A β-strand and the helices beside it set a binder two chemical tasks at once: backbone amides need precisely placed hydrogen-bond partners, while nonpolar side chains need shelter from water. This site on Prophage PssSM-02 poses both to a 72-residue minibinder. All structures and effects here are computed rather than measured, and real binding may differ.

Target sequence: MKATDTSEFINSLNAGVFAQQVGRALSDVAAGVVEYSKQGQVTLTFKLKQIGQSQQVAVTHTLDYVQPTKRGKKREDTTLDTPLYVTANGLELFQTDPTAQLFTREDAPVKAREV

Starting binder: SNEEELRNQPVIIRVFLYRPPGPKGDPEVKRERARDLVRQAQRAIEEQLPIILDYLFEGFKVVLEIELHDNQ

Predicted structure:
């Protein structure tokens, strides 16, 4: 199985809304950190669970952030599940053609043999 | 015993943005520093995503903590 495309993975979560929320949280937190000279935090959490006996997995993704404010801090979190398929190209929103998996099984790179 | 629970361990990217050294009061400087922090955080998250996805498939609990400081 090829490594999952990270950009495609992030943009697949909740139809792209997760990625947008991460960008907004980073902006809000950074602004608070600079404005109030206080520590901020952004946390991304992922869990993976197979859906029954299928080729699908539920990705549980959480965005949790702590934004400094004038009087203290603001904390928010959101958690959602996004189903993805396990394919020859990694985790994807849509099922991949099994024939493509067959053509991509050649033994390049063979770094494991040197270990 | 539940193998699903063992494989359902969280993989976490936690980014800390730290207090900058005594900044001037200039709003334009503050905005530039905030944008720089955002760029650093985005870059750090993007660098860790391939690693986090490997651990996510493996089902191991991993906490990746990233500390970013405002540079002057």
């Amino acid at each position: 199985m090829k490594a999952t495309d990270t950009s495609e993975f992030i943009n697949s979560l909740n139809a792209g809304v997760f990625a947008q929320q991460v960008g907004r949280a980073l902006s809000d937190v950074a602004a608070g950190v600079v404005e109030y000279s206080k520590q901020g935090q952004v946390t991304l959490t992922f869990k993976l669970k197979q859906i029954g006996q299928s080729q699908q997995v539920a990705v549980t993704h959480t965005l949790d952030y702590v934004q400094p404010t004038k009087r203290g801090k603001k904390r928010e979190d959101t958690t959602l599940d996004t189903p993805l398929y396990v394919t020859a190209n990694g985790l994807e929103l849509f099922q991949t053609d099994p024939t493509a998996q067959l053509f991509t099984r050649e033994d390049a790179p063979v770094k494991a043999r040197e270990v | 015993s539940n193998e699903e629970e063992l494989r359902n361990q969280p993989v976490i990217i936690r980014v800390f943005l730290y207090r900058p050294p005594g900044p001037k009061g200039d709003p334009e400087v503050k905005r530039e520093r905030a944008r720089d922090l955002v760029r650093q955080a985005q870059r750090a998250i993007e660098e860790q995503l391939p690693i986090i996805l490997d651990y996510l498939f493996e089902g191991f609990k991993v906490v990746l903590e990233i500390e970013l400081h405002d540079n002057q």

At the start, the binder's first strand pairs with the backbone of target Gly40, Val42, Leu44 and Phe46, and its second helix lies against the target's helices. Each variant is compared with the parent sequence, the best design up to that point.

What does I13V/F16H/I45Q do to the first strand and second helix?

Result: Computed binding goes down sharply, and no reliable pose emerges. In the parent sequence, Ile13 pairs with target Leu44, Phe16 touches target Gln41, and Ile45 rests against target Leu26 and Leu44. A polar amide between two leucines is a plausible cost, though no mutation is isolated.

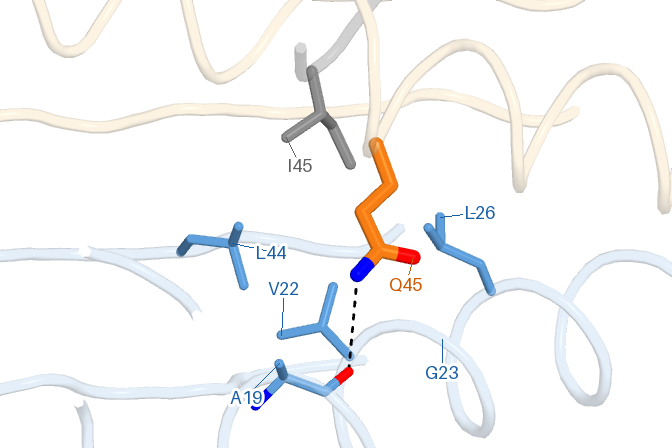
I45Q near target Val22, Leu26 and Leu44, with the old side chain gray, the new one orange and target residues blue. Dashes in these pictures mark polar contacts in a single prediction; the text counts only contacts that most of the models share.

How does the second helix respond to I45W/P50R/L53Q?

Result: This variant is predicted to impair binding severely and cannot be placed with confidence. Tryptophan may crowd the leucines around binder position 45. The other mutations replace nonpolar side chains that meet target Thr6 and, in Leu53's case, Thr4 and Phe9 too.

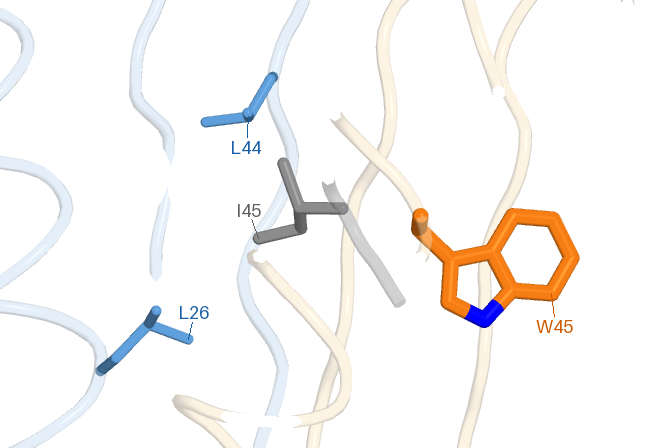
I45W laid onto the parent's pose, beside target Leu26 and Leu44.

What happens with the more polar set L17Y/L37T/I52N?

Result: Computed binding goes far down, and the pose shifts. Binder Tyr17 loses the backbone bond that leucine makes to target Gly40, and Asn52 gives up isoleucine's contact with target Phe46. Binder Thr37 settles against target Ala30, apparently too little to compensate.

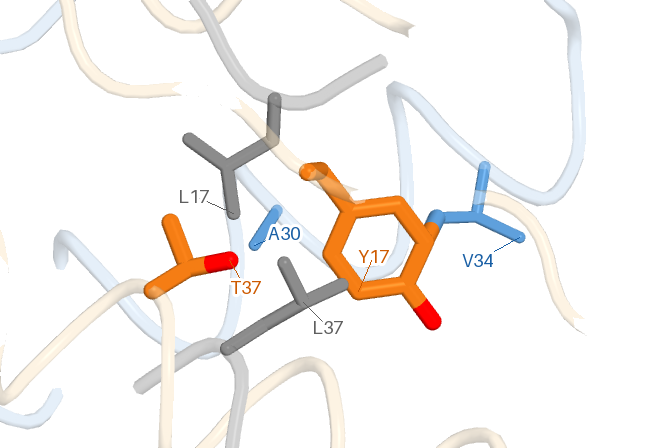
L17Y and L37T near target Ala30 and Val34, with the old binder laid onto the new pose.

How does N8D/A41E/L49F, spread over both helices, fare?

Result: Computed binding drops steeply, leaving no trustworthy pose. In the parent sequence, Asn8 is peripheral, Ala41 faces target Leu26, and Leu49 meets target Thr6 and Ile10. Burying a charge at 41 or fitting a ring at 49 could each be costly.

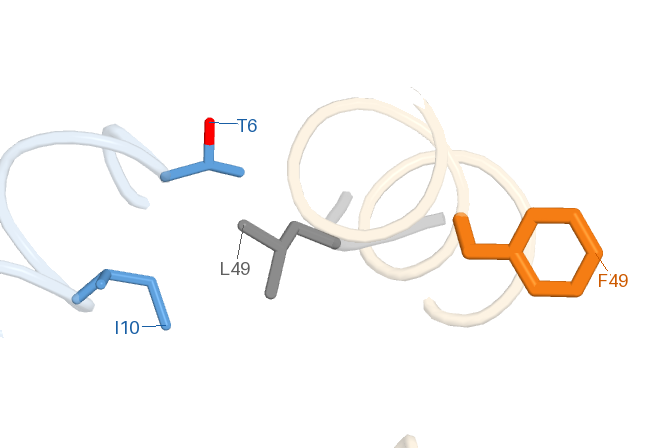
L49F laid onto the parent's pose, beside target Thr6 and Ile10.

What about F57N alone, late in the second helix?

Result: Computed binding goes up greatly, and this variant becomes the parent sequence. Binder Phe57 lies against target Met1, Val86 and Leu91, whereas asparagine only brushes Leu48 and Leu91. The pose shifts: Val62, on the binder's second strand, takes over from Val11 as the backbone partner of target Phe46, and binder Lys61 meets target Thr45 and Lys47. The gain probably reflects this new pairing, which the bulky ring may have discouraged.

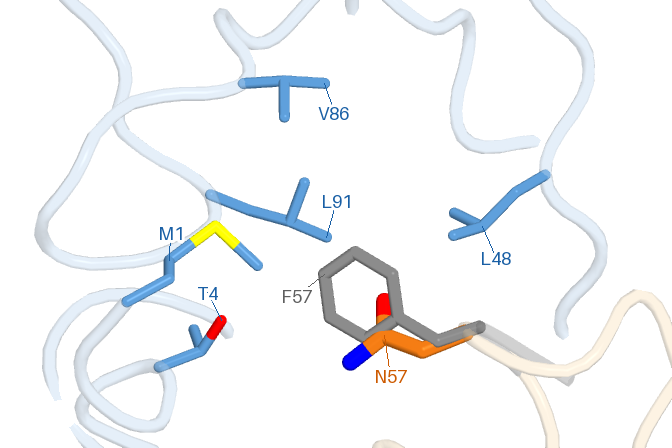
F57N among target Met1, Thr4, Leu48, Val86 and Leu91.

What does R19V/I52A/I66W do on this background?

Result: It is predicted to impair binding heavily. Binder Val19 finds target Val33, but Ala52 no longer reaches target Phe46, and position 66 loses its backbone bond to target Val42. Pairing reverts to the first strand, perhaps because tryptophan fits the second-strand arrangement poorly.

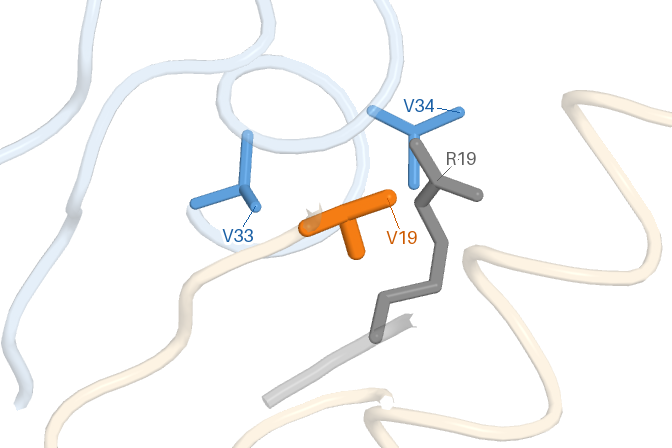
R19V near target Val33 and Val34, with the old binder laid onto the new pose.

Where does N8R/L68N/H69A lead?

Result: Computed binding goes down a long way. On the binder's second strand, Leu68 covers target Val29 and Ala30 and bonds to the Gly40 backbone, while binder His69 touches target Gln39. These contacts vanish and the first strand takes over, suggesting that this end helps secure the second.

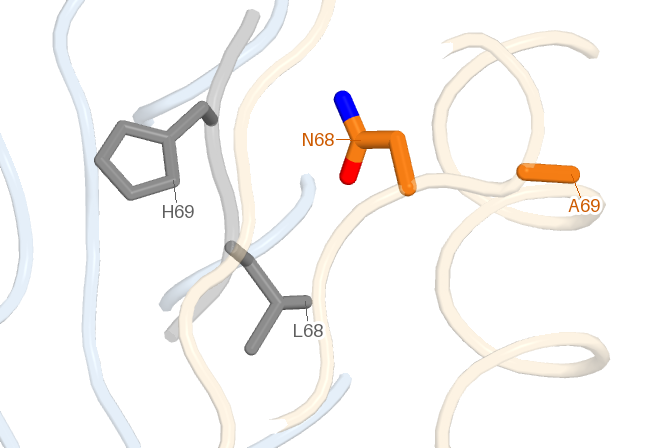
L68N and H69A, with the old binder laid onto the new pose and no target residue close enough to draw.

What is the effect of F60M/H69M/D70T?

Result: Computed binding is about the same. Binder position 60 still only grazes target Phe46, and Met69 keeps the contact with target Gln39. Binder position 70 trades a hydrogen bond to target Ser37 for contact with Val33, while binder Glu67 gains a bond to target Gln41. These exchanges may cancel out, and none is kept.

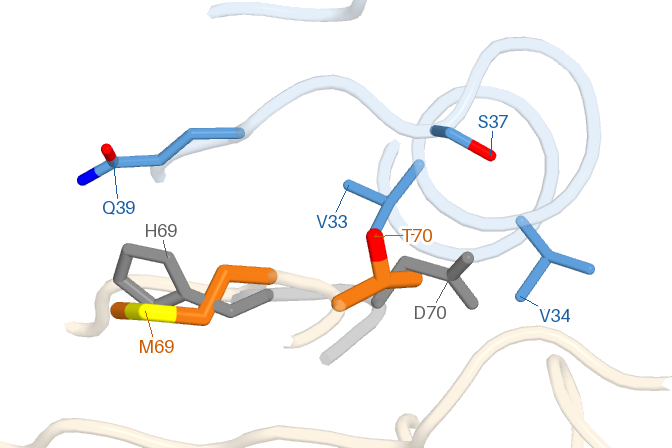
D70T and H69M beside target Val33, Val34, Ser37 and Gln39.

What does a first-strand proline, F16P, do?

Result: Predicted binding holds steady, and the parent sequence stays. Proline removes a backbone hydrogen-bond donor and often disrupts strands, but in this pose neither residue has a lasting target contact. A bond from binder Glu67 to target Gln39 disappears at no evident cost.

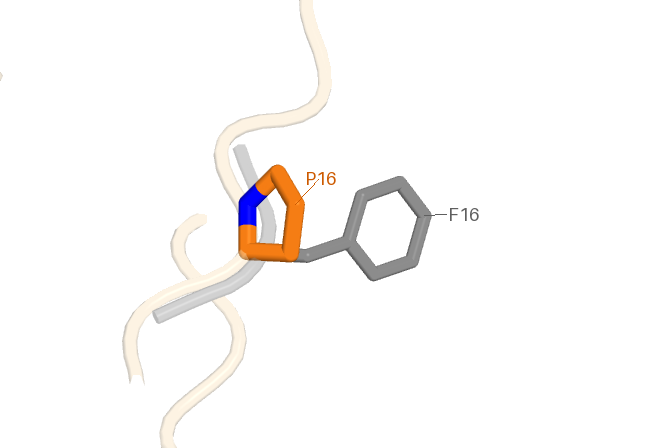
F16P, with no target residue close enough to draw.

How does V62L play out on the second strand?

Result: Computed binding goes down. Binder Val62 makes a backbone bond with target Phe46, and leucine does not keep it. Valine's β-branched side chain favors an extended backbone, which may explain how a modest side-chain change costs a main-chain bond.

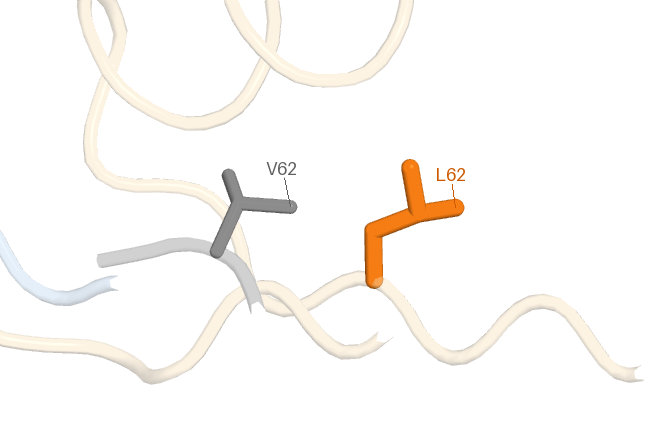
V62L, with the old binder laid onto the new pose and no target residue close enough to draw.

What comes of Q9I/N57F/K61E?

Result: The trio is predicted to impair binding strongly. Binder Phe57 returns to target Met1 and Leu91, Glu61 loses lysine's contacts with target Thr45 and Lys47, and binder Ile9 hardly engages. The first strand displaces the second, consistent with position 57 influencing which one pairs.

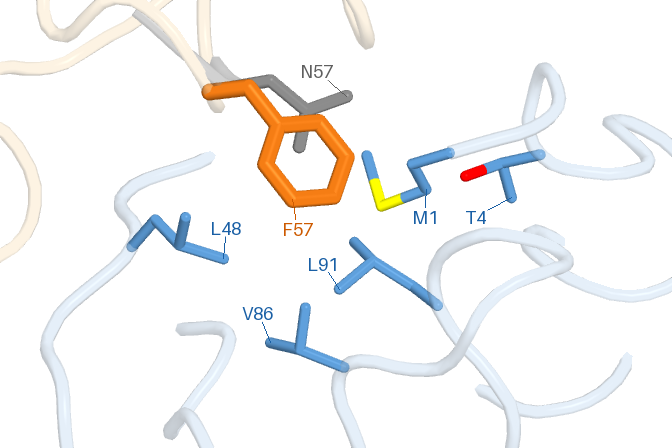
N57F among target Met1, Thr4, Leu48, Val86 and Leu91.

What if P23E/R33Q/F60R redistributes the charges?

Result: This variant is predicted to improve binding and becomes the parent sequence. Binder position 23 stays clear of the target, Gln33 keeps little of arginine's contact with target Val34, and position 60 still just skims target Phe46. Binder Arg19 gains a hydrogen bond to the backbone of target Val34, while binder Glu65 leaves target Thr43. The new bond may help, but the contacts single out no mutation.

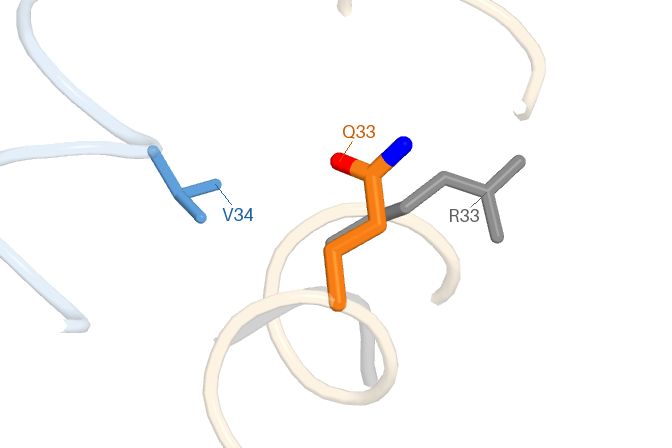
R33Q beside target Val34.

What does the charge reversal K61E do by itself?

Result: Computed binding is essentially unchanged, so lysine stays. Glutamate lies against target Thr45 and Lys47 just as lysine does, suggesting that charge matters little at this loop position. K61E is therefore an unlikely main cause of the loss with Q9I/N57F/K61E.

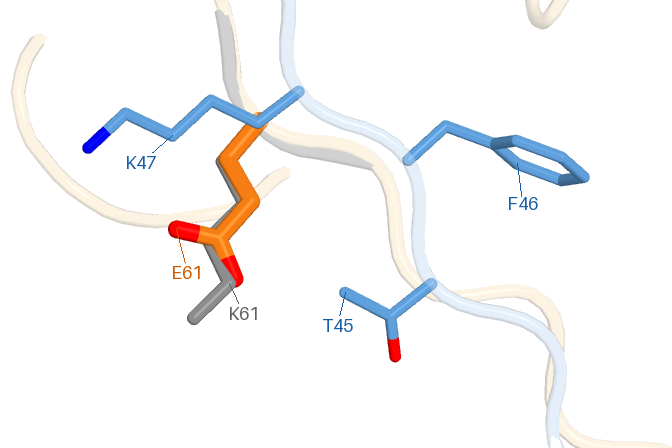
K61E beside target Thr45, Phe46 and Lys47.

How does V38W/I66H/H69L compare?

Result: Computed binding falls sharply. Binder Trp38 extends valine's contact with target Leu26 to Ser27 and Ala30, but binder positions 66 and 69 release target Val42 and Gln39, and first-strand pairing returns. The large ring may wedge the helices apart, since binder Ala34 and Ala41 also lose contacts.

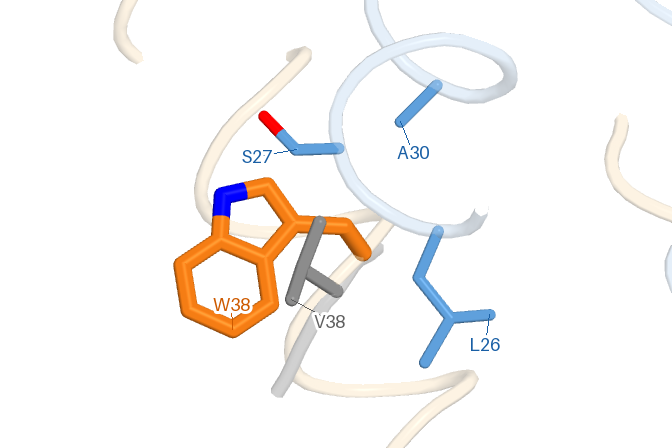
V38W against target Leu26, Ser27 and Ala30.

What follows from I66V/L68Q/D70P, around the second strand's end?

Result: Predicted binding stays level, and the mutations are not carried forward. The backbone bonds to target Val42 and Gly40 survive. Binder Gln68 leaves target Val29 but hydrogen-bonds to the Ala30 backbone, and binder Pro70 spreads from target Ser37 to Val33, Lys38 and Gln39. A polar side chain at 68 may be acceptable when it finds a partner.

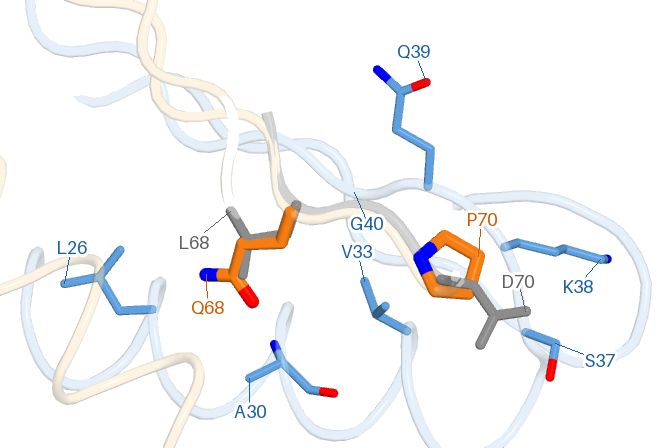
L68Q and D70P near target Ala30, Val33, Ser37, Lys38, Gln39 and Gly40.

What does the unbranched side chain of L68M bring?

Result: There is no real change in computed binding. Methionine reproduces leucine's contacts with target Val29 and Ala30 and its backbone bond to Gly40, as suits a flexible nonpolar residue of similar size. Leucine remains.

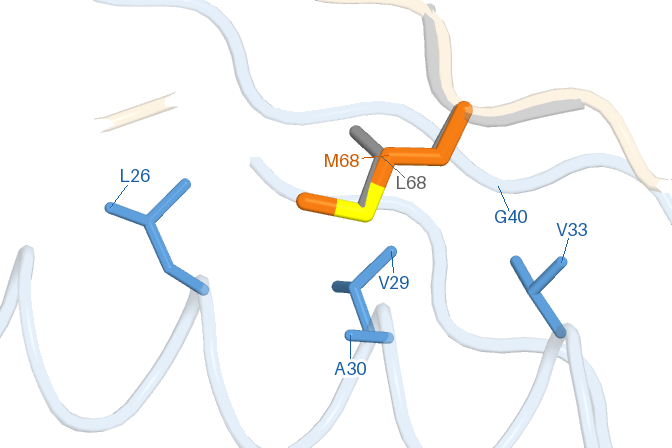
L68M near target Val29, Ala30, Val33 and Gly40.

And the β-branched isomer, L68I?

Result: Computed binding is again about equal, and the parent sequence stands. Isoleucine leans on target Val33 instead of Val29 and Ala30 but retains the Gly40 bond. That bond seems to matter more than the exact packing.

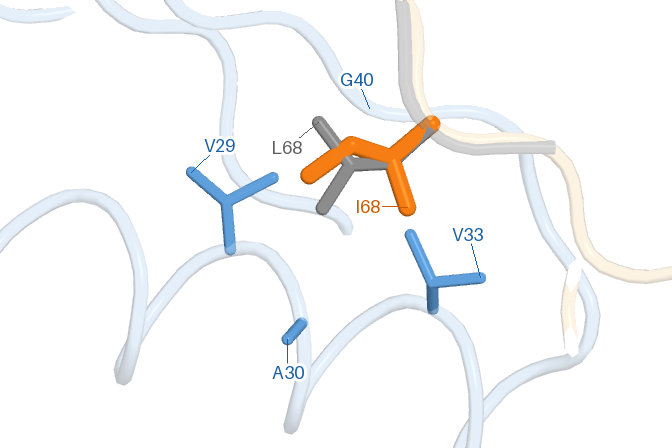
L68I near target Val29, Ala30, Val33 and Gly40.

How does the interface respond to L49R/I52R/V63L?

Result: Computed binding goes down steeply, with a different pose. Binder Leu49's packing against target Thr6 and Ile10 is largely lost, and binder positions 52 and 63 leave target Phe46 and Thr45, respectively. Two arginines probably suit this mostly nonpolar surface badly, though V63L may contribute.

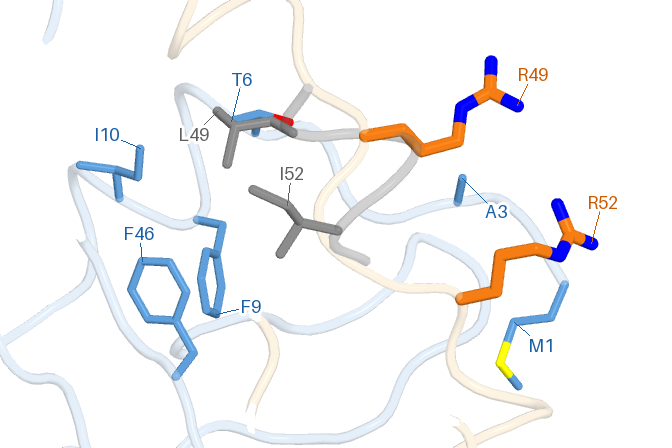
L49R and I52R near target Ala3, Thr6, Ile10 and Phe46.

What does A34Q/L56F/V62N change?

Result: It is predicted to impair binding greatly. Binder Gln34 keeps target Ala30 but swaps Val34 for Ala31, and binder Phe56 keeps target Phe46 and Leu48 but loses Lys47. Binder Asn62 drops its backbone bond as pairing reverts to the first strand. Given V62L, losing valine is a reasonable suspect.

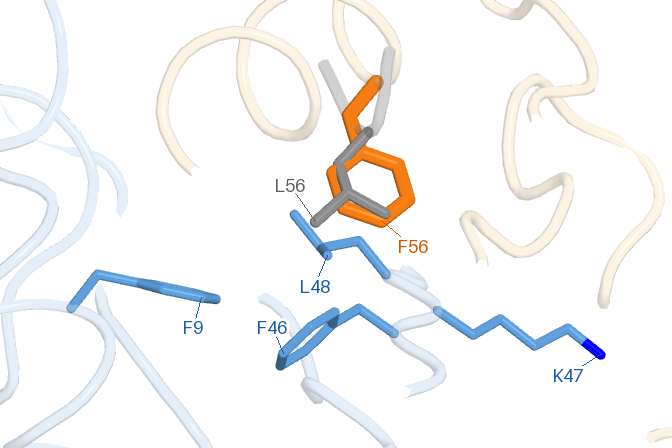
L56F among target Phe9, Phe46, Lys47 and Leu48.

The best design overall carries P23E/R33Q/F57N/F60R. Its interface is confidently modelled, and its computed binding is far above that of the start.

Final binder: SNEEELRNQPVIIRVFLYRPPGEKGDPEVKREQARDLVRQAQRAIEEQLPIILDYLNEGRKVVLEIELHDNQ

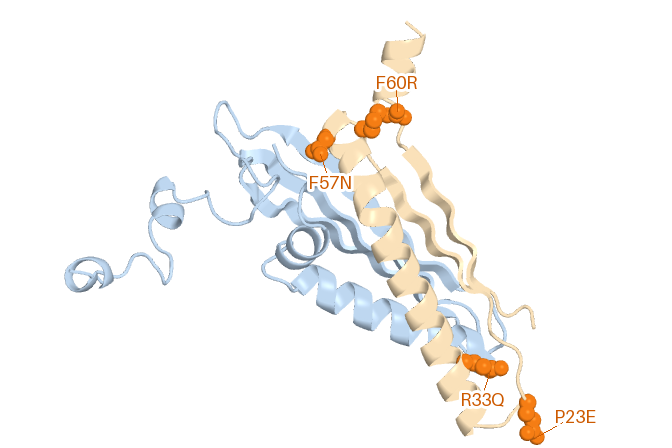
The final complex, with the target pale blue, the binder pale orange and side chains that differ from the start as orange spheres.

The predictions favor a binder that extends the target's sheet through its second strand. Binder Val62, Leu64, Ile66 and Leu68 pair with target Phe46, Leu44, Val42 and Gly40, respectively. Valine is preferred at 62, and the variants that hold this pairing have isoleucine or valine at 66. Position 68 accepts leucine, methionine or isoleucine, and glutamine in one combination. Binder positions 61 and 70 are permissive.

On the second helix, the favored pattern is compact and nonpolar. Binder Ala34, Leu37, Val38 and Ala41 face the target helix spanning Leu26 to Val34, while binder Ile45, Leu49, Ile52, Leu53 and Leu56 cover the patch around target Phe9, Ile10, Leu44 and Phe46. Added charge, polarity or bulk along this face looks best avoided, although that evidence comes from combined mutations. At binder position 57, the predictions strongly prefer asparagine to phenylalanine, even though the ring makes more contact, apparently because asparagine lets the second strand pair.